User: How can a minibinder grip a site that combines an exposed strand edge, aromatic side chains and scattered charges? The target is a bacterial BrnT family toxin.

Target: MGYEWDEESKAGLNFRKHGVRMPEAVPAFDHPNAITIADDESEPNERRFVTLGVGAAGRLLVVVYTWRGENIRIISARLAAPHERKQYGAEL

Starting binder: QNSRIIMSAKEHRRVALESLKIVEEAMKGIGDEKRKKEIYNHFLDVLAKVSSAKEVVNAVLKVIQ

Predicted structure:
Amino acid sequence: MGYEWDEESKAGLNFRKHGVRMPEAVPAFDHPNAITIADDESEPNERRFVTLGVGAAGRLLVVVYTWRGENIRIISARLAAPHERKQYGAEL
Amino acid sequence: QNSRIIMSAKEHRRVALESLKIVEEAMKGIGDEKRKKEIYNHFLDVLAKVSSAKEVVNAVLKVIQ
């Protein structure tokens, strides 16, 4: 199992938009308190998952991803909003 | 409020990888790439709804026959 993302276009866009570099998001998946929330808004052929977890820089991130075989493909990563931080604390 | 599924990221990945190994083995006899893609998309759909590798495998194997 490994991690991937679109380095040519989406990684740069994600950083400009959210201030998060894709590699920062990778540790969020392994953080002891990380949780996964089902994404009911996904399209049938584009099933997405959302992980709420602490990234490499110690910031709580919302990471949207899908599976590509055994790999996690990171679609976007951003800082958690205040209500998401409250939700994360309640689920611990 | 009642439709949210929450579980640890480690457990969800374990369920996903464990069930995927079984589903991929079952798909080896299928030559039609479009059919394989349909089954894989169904696998992801089921994975989003249940929290047990056994349940995922059972649901996906039903459509493979």
């Amino acid at each position: 199992m490994g991690y991937e993302w679109d380095e040519e276009s989406k990684a740069g866009l994600n950083f400009r938009k959210h201030g998060v570099r894709m590699p920062e998001a990778v540790p969020a998946f392994d953080h002891p308190n990380a949780i996964t929330i089902a994404d009911d808004e996904s399209e049938p052929n584009e099933r997405r998952f959302v992980t709420l977890g602490v990234g490499a820089a110690g910031r709580l991130l919302v990471v949207v991803y899908t599976w590509r075989g055994e790999n996690i493909r990171i679609i976007s990563a951003r800082l958690a909003a205040p209500h998401e931080r409250k939700q994360y604390g309640a689920e611990l | 409020q009642n439709s949210r599924i929450i579980m640890s990221a480690k457990e969800h990945r374990r369920v996903a990888l464990e069930s995927l190994k079984i589903v991929e083995e079952a798909m080896k006899g299928i030559g039609d790439e479009k059919r394989k893609k349909e089954i894989y998309n169904h696998f992801l759909d089921v994975l989003a709804k249940v929290s047990s590798a056994k349940e995922v495998v059972n649901a996906v194997l039903k459509v493979i026959q």

Expert: It has to cover greasy surface while giving partners to the polar groups it takes out of water. This binder starts with a short strand along the target's strand edge and two helices over target Phe49 and Trp67. All structures and outcomes here are computed predictions, not measurements.

User: What does Y40F do in the binder's second helix?

Expert: Predicted binding is improved, and the substitution is kept. Tyr40 hydrogen-bonds to the backbone of target Trp67 and Gly69, whereas Phe40 rests against Trp67. The hydroxyl may not repay the cost of shedding its water.

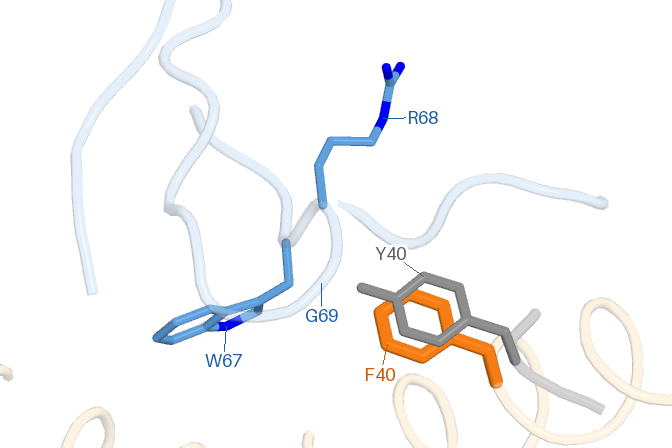
Y40F is shown with the old side chain gray, the new one orange, and target Trp67, Arg68 and Gly69 blue. In every panel, a dashed line is a polar contact in that particular model; the text follows the consensus of the predictions, so the two can differ.

User: And I5L, in the binder's strand?

Expert: Predicted binding is greatly improved, making Y40F/I5L the best design so far. Ile5 only grazes the target, while Leu5 forms a backbone hydrogen bond with target Ala38. Moving the side chain's branch away from the backbone may let the strands pair further.

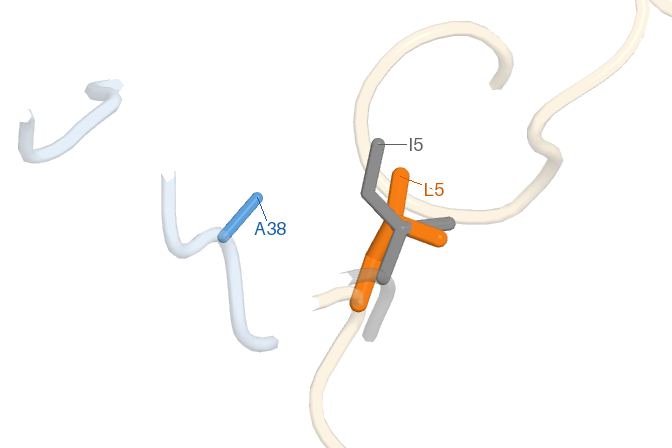
I5L is shown beside target Ala38.

User: What about N41F, in the second helix?

Expert: It greatly reduces predicted binding. Asn41 has little contact with target Asn45 in the best design so far, and Phe41 packs against it. That polar neighbour is perhaps a poor match for a greasy ring.

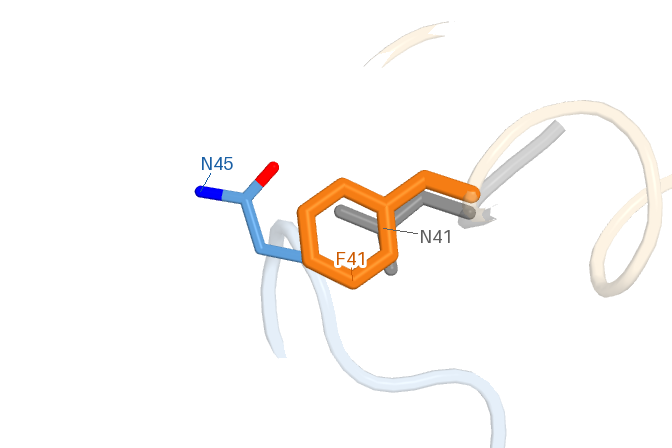
N41F appears with target Asn45.

User: How does M7N fare in the strand?

Expert: Predicted binding is sharply reduced. Asn7 retains methionine's backbone hydrogen bond with target Thr36, but binder Leu5 loses its bond with target Ala38. Shorter strand pairing may outweigh new hydrogen bonds from binder His12 to target Tyr65 and Trp67.

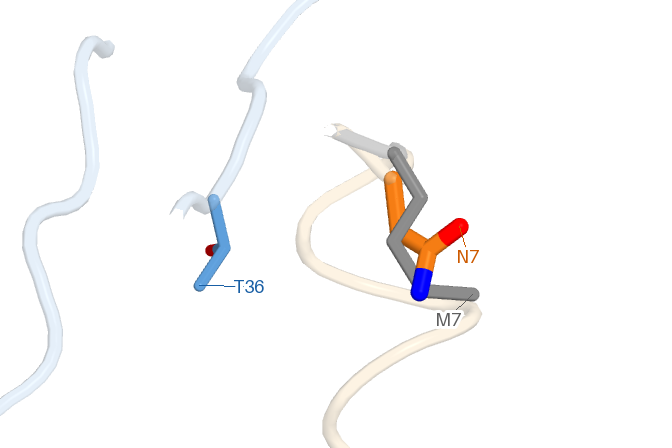
M7N is drawn beside target Thr36.

User: And L20V, in the first helix?

Expert: Here predicted binding is greatly reduced. Leu20 lies against target Gly69 and Glu70, but Val20 reaches only Glu70, and binder Phe40 also loses contact with Gly69. Valine seems too short to cover this loop.

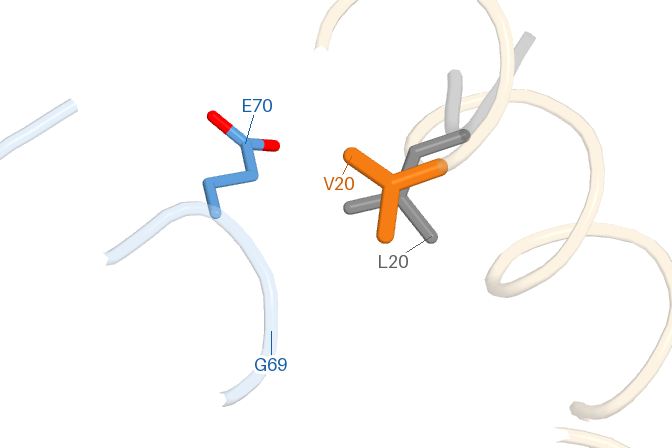
L20V appears with target Gly69 and Glu70.

User: What happens with R13D, in the same helix?

Expert: Predicted binding is heavily reduced. Arg13 touches target Met1 and Trp67, hydrogen-bonds to the Phe29 backbone and forms a salt bridge with Asp30. With aspartate, the binder has no reliable placement, plausibly because two negative charges would meet.

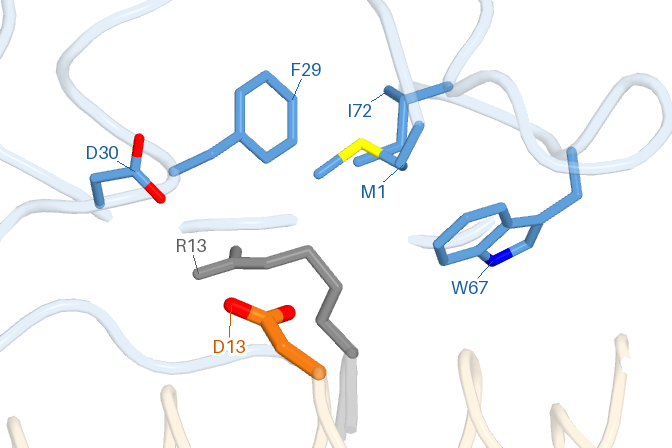
The R13D variant is laid onto the earlier design's pose near target Phe29, Asp30 and Trp67.

User: What about A48V, in the second helix?

Expert: This reduces predicted binding. Ala48 sits against target Arg47 and Phe49; valine keeps Phe49 but trades Arg47 for Ala38. The space may suit a smaller side chain.

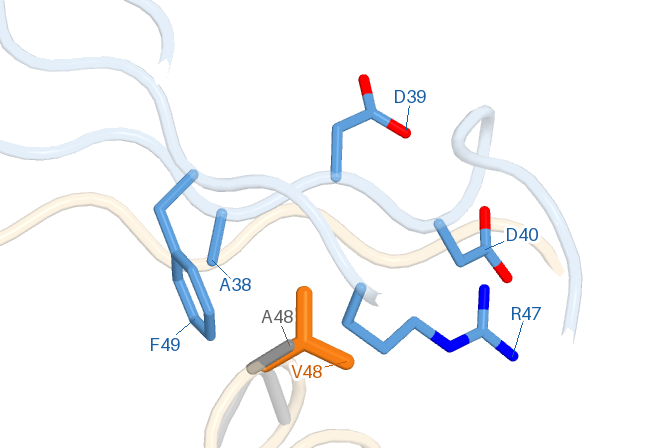
A48V is shown with target Ala38, Arg47 and Phe49.

User: And M7W/R13W/A48F, across the strand and both helices?

Expert: Together they greatly reduce predicted binding. No dependable pose emerges to compare with the old strand pairing, salt bridge and packing. Crowding and lost charge are plausible causes, but no single substitution can be blamed.

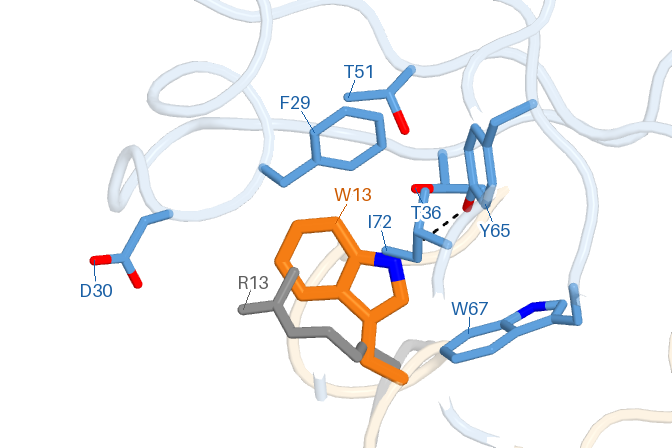
R13W appears among target Phe29, Asp30, Tyr65 and Trp67.

User: What does R13A do?

Expert: Predicted binding is much reduced. Of arginine's partners, alanine retains only target Trp67. Since it adds neither bulk nor negative charge, the lost contacts themselves appear to matter.

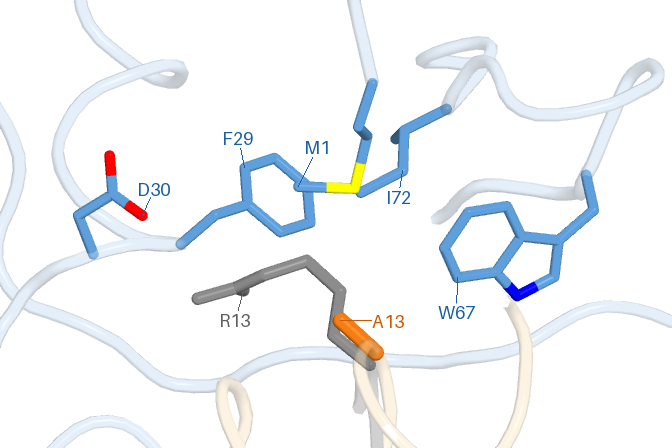
R13A is drawn with target Met1, Asp30 and Trp67.

User: And A9S, early in the first helix?

Expert: It strongly reduces predicted binding. Serine keeps the backbone hydrogen bond and packing with target Ala34 but loses alanine's contact with Ile35. A hydroxyl is probably costly in this nonpolar spot.

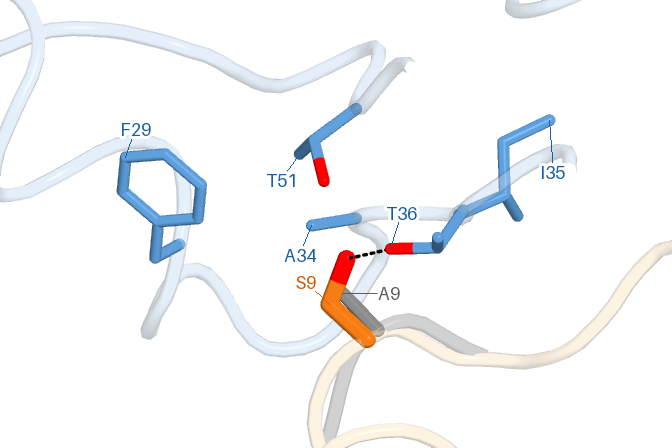
A9S is shown near target Ala34, Ile35 and Thr36.

User: How does R13Y compare with the best design so far?

Expert: Predicted binding is greatly reduced. The ring contacts target Met1, Phe29, Trp67 and Ile72, but arginine's salt bridge and hydrogen bond disappear, as does binder Leu5's bond with target Ala38. Broader packing apparently cannot replace them.

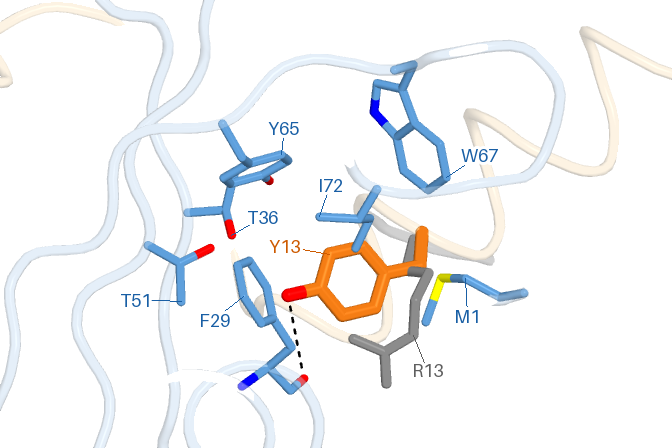
R13Y appears with target Met1, Phe29, Trp67 and Ile72.

User: What about M7Q, in the strand?

Expert: Predicted binding is reduced. The backbone bond with target Thr36 survives, yet binder Leu5 again loses its bond with target Ala38. Both amide replacements do this, suggesting that methionine helps position the strand.

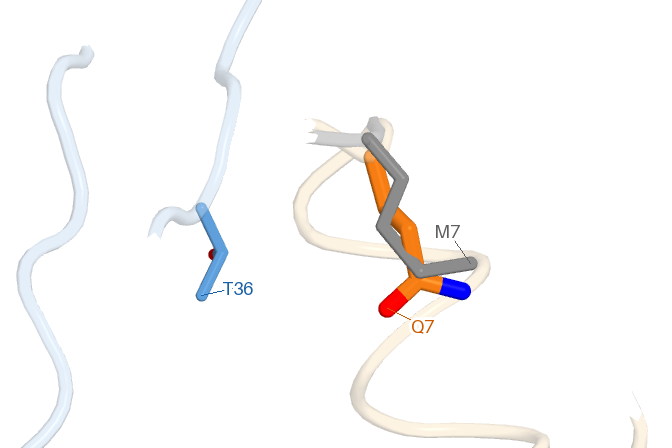
M7Q is shown beside target Thr36.

User: And E24L, in the first helix?

Expert: This sharply reduces predicted binding. Glu24 lies near the like charge of target Glu70, which leucine scarcely reaches. Removing repulsion ought to help, so these contacts do not explain the result, although binder Phe40 also loses touch with target Gly69.

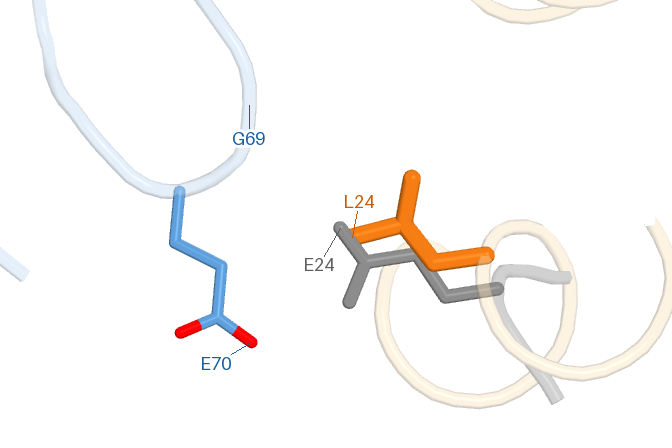
E24L is drawn with target Gly69 and Glu70.

User: What does S3G/K21A/F43W do, spanning the opening loop and both helices?

Expert: Predicted binding is essentially unchanged, so Y40F/I5L remains the best design so far. Binder positions 3 and 21 have marginal contact at most, before or after. Trp43 reaches target Trp67, unlike Phe43, but the combination brings no net gain.

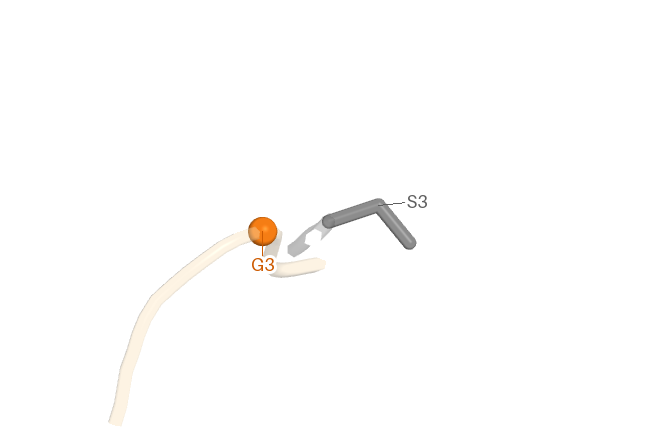
S3G is shown with no target residue close enough to draw.

User: And L5Y/E24R/L44Q, in the strand and both helices?

Expert: Predicted binding is greatly reduced. Arg24 turns repulsion into a salt bridge with target Glu70, and Gln44 keeps leucine's partners while hydrogen-bonding to target Thr66 and the Trp67 backbone. However, Tyr5 loses the bond with target Ala38. That loss or burying a polar amide could be responsible; the variant cannot separate the three substitutions.

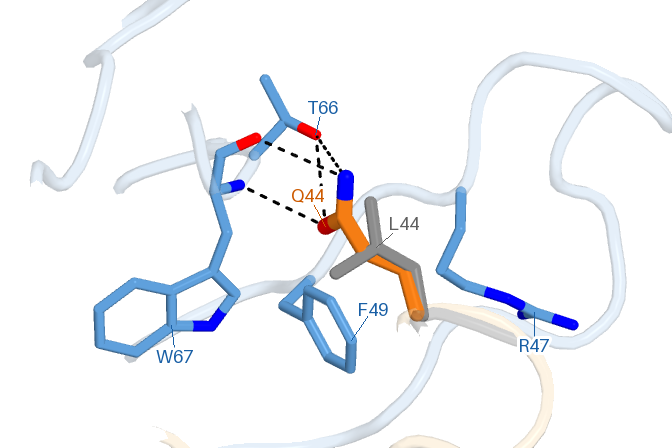
L44Q appears with target Arg47, Phe49, Thr66 and Trp67.

User: What about R13K/F43W/S51R, in both helices and a loop?

Expert: Predicted binding is improved, and all three are kept. Lys13 preserves the salt bridge with target Asp30 and contacts with Met1 and Trp67, while hydrogen-bonding to Tyr3 instead of Phe29. Binder Trp43 and Leu47 gain packing against target Trp67, and binder Leu44 against target Phe49. Like serine, Arg51 makes no lasting contact. No substitution earns the credit alone, particularly as F43W also occurs in the unchanged variant.

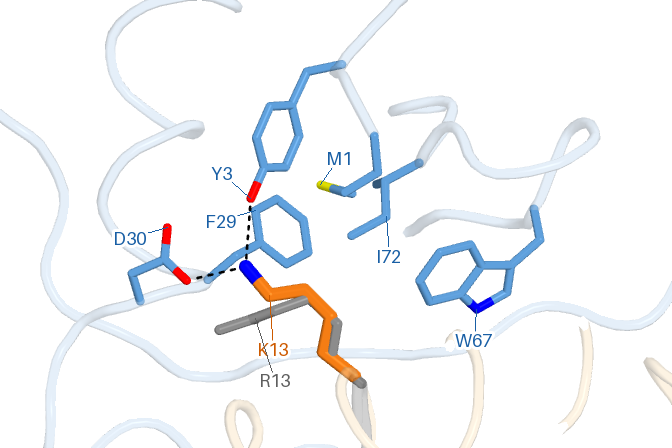
R13K is shown with target Met1, Tyr3, Asp30 and Trp67.

User: Which design is best overall?

Expert: The one carrying I5L/R13K/Y40F/F43W/S51R. Its predicted binding is greatly improved over the start, and its interface is confidently modelled.

Final binder: QNSRLIMSAKEHKRVALESLKIVEEAMKGIGDEKRKKEIFNHWLDVLAKVRSAKEVVNAVLKVIQ

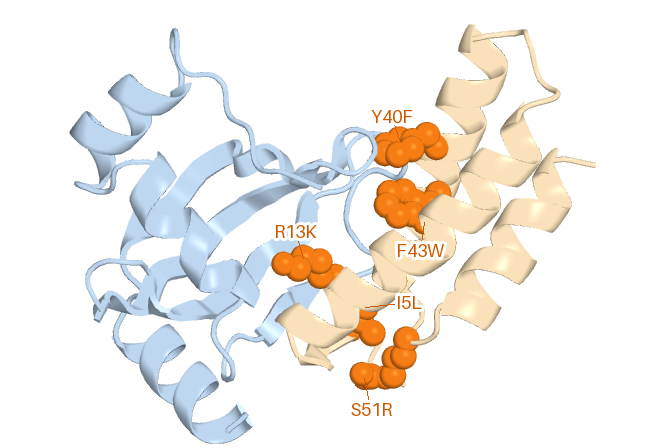
The final complex shows the target in pale blue and the binder in pale orange, with side chains that differ from the start as orange spheres.

User: What does this target want from a binder?

Expert: The predictions favor backbone pairing from binder Leu5, Met7 and Ala9 to target Ala38, Thr36 and Ala34, respectively. They also favor a long, positive side chain at binder position 13, facing target Asp30.

Over target Phe49, Trp67 and the adjoining loop, they favor a hydrophobic cover: leucine's reach at binder position 20, phenylalanine at 40 and a small alanine at 48. Trp43, Leu44 and Leu47 complete that cover, though none is tested alone.

They disfavor polar replacements at binder positions 7 and 9, neutral or acidic residues at 13, valine at 20 or 48, and greasy replacements for Glu24 or Asn41. Extra contacts are poor evidence of progress when the strand pairing or the Asp30 salt bridge is lost.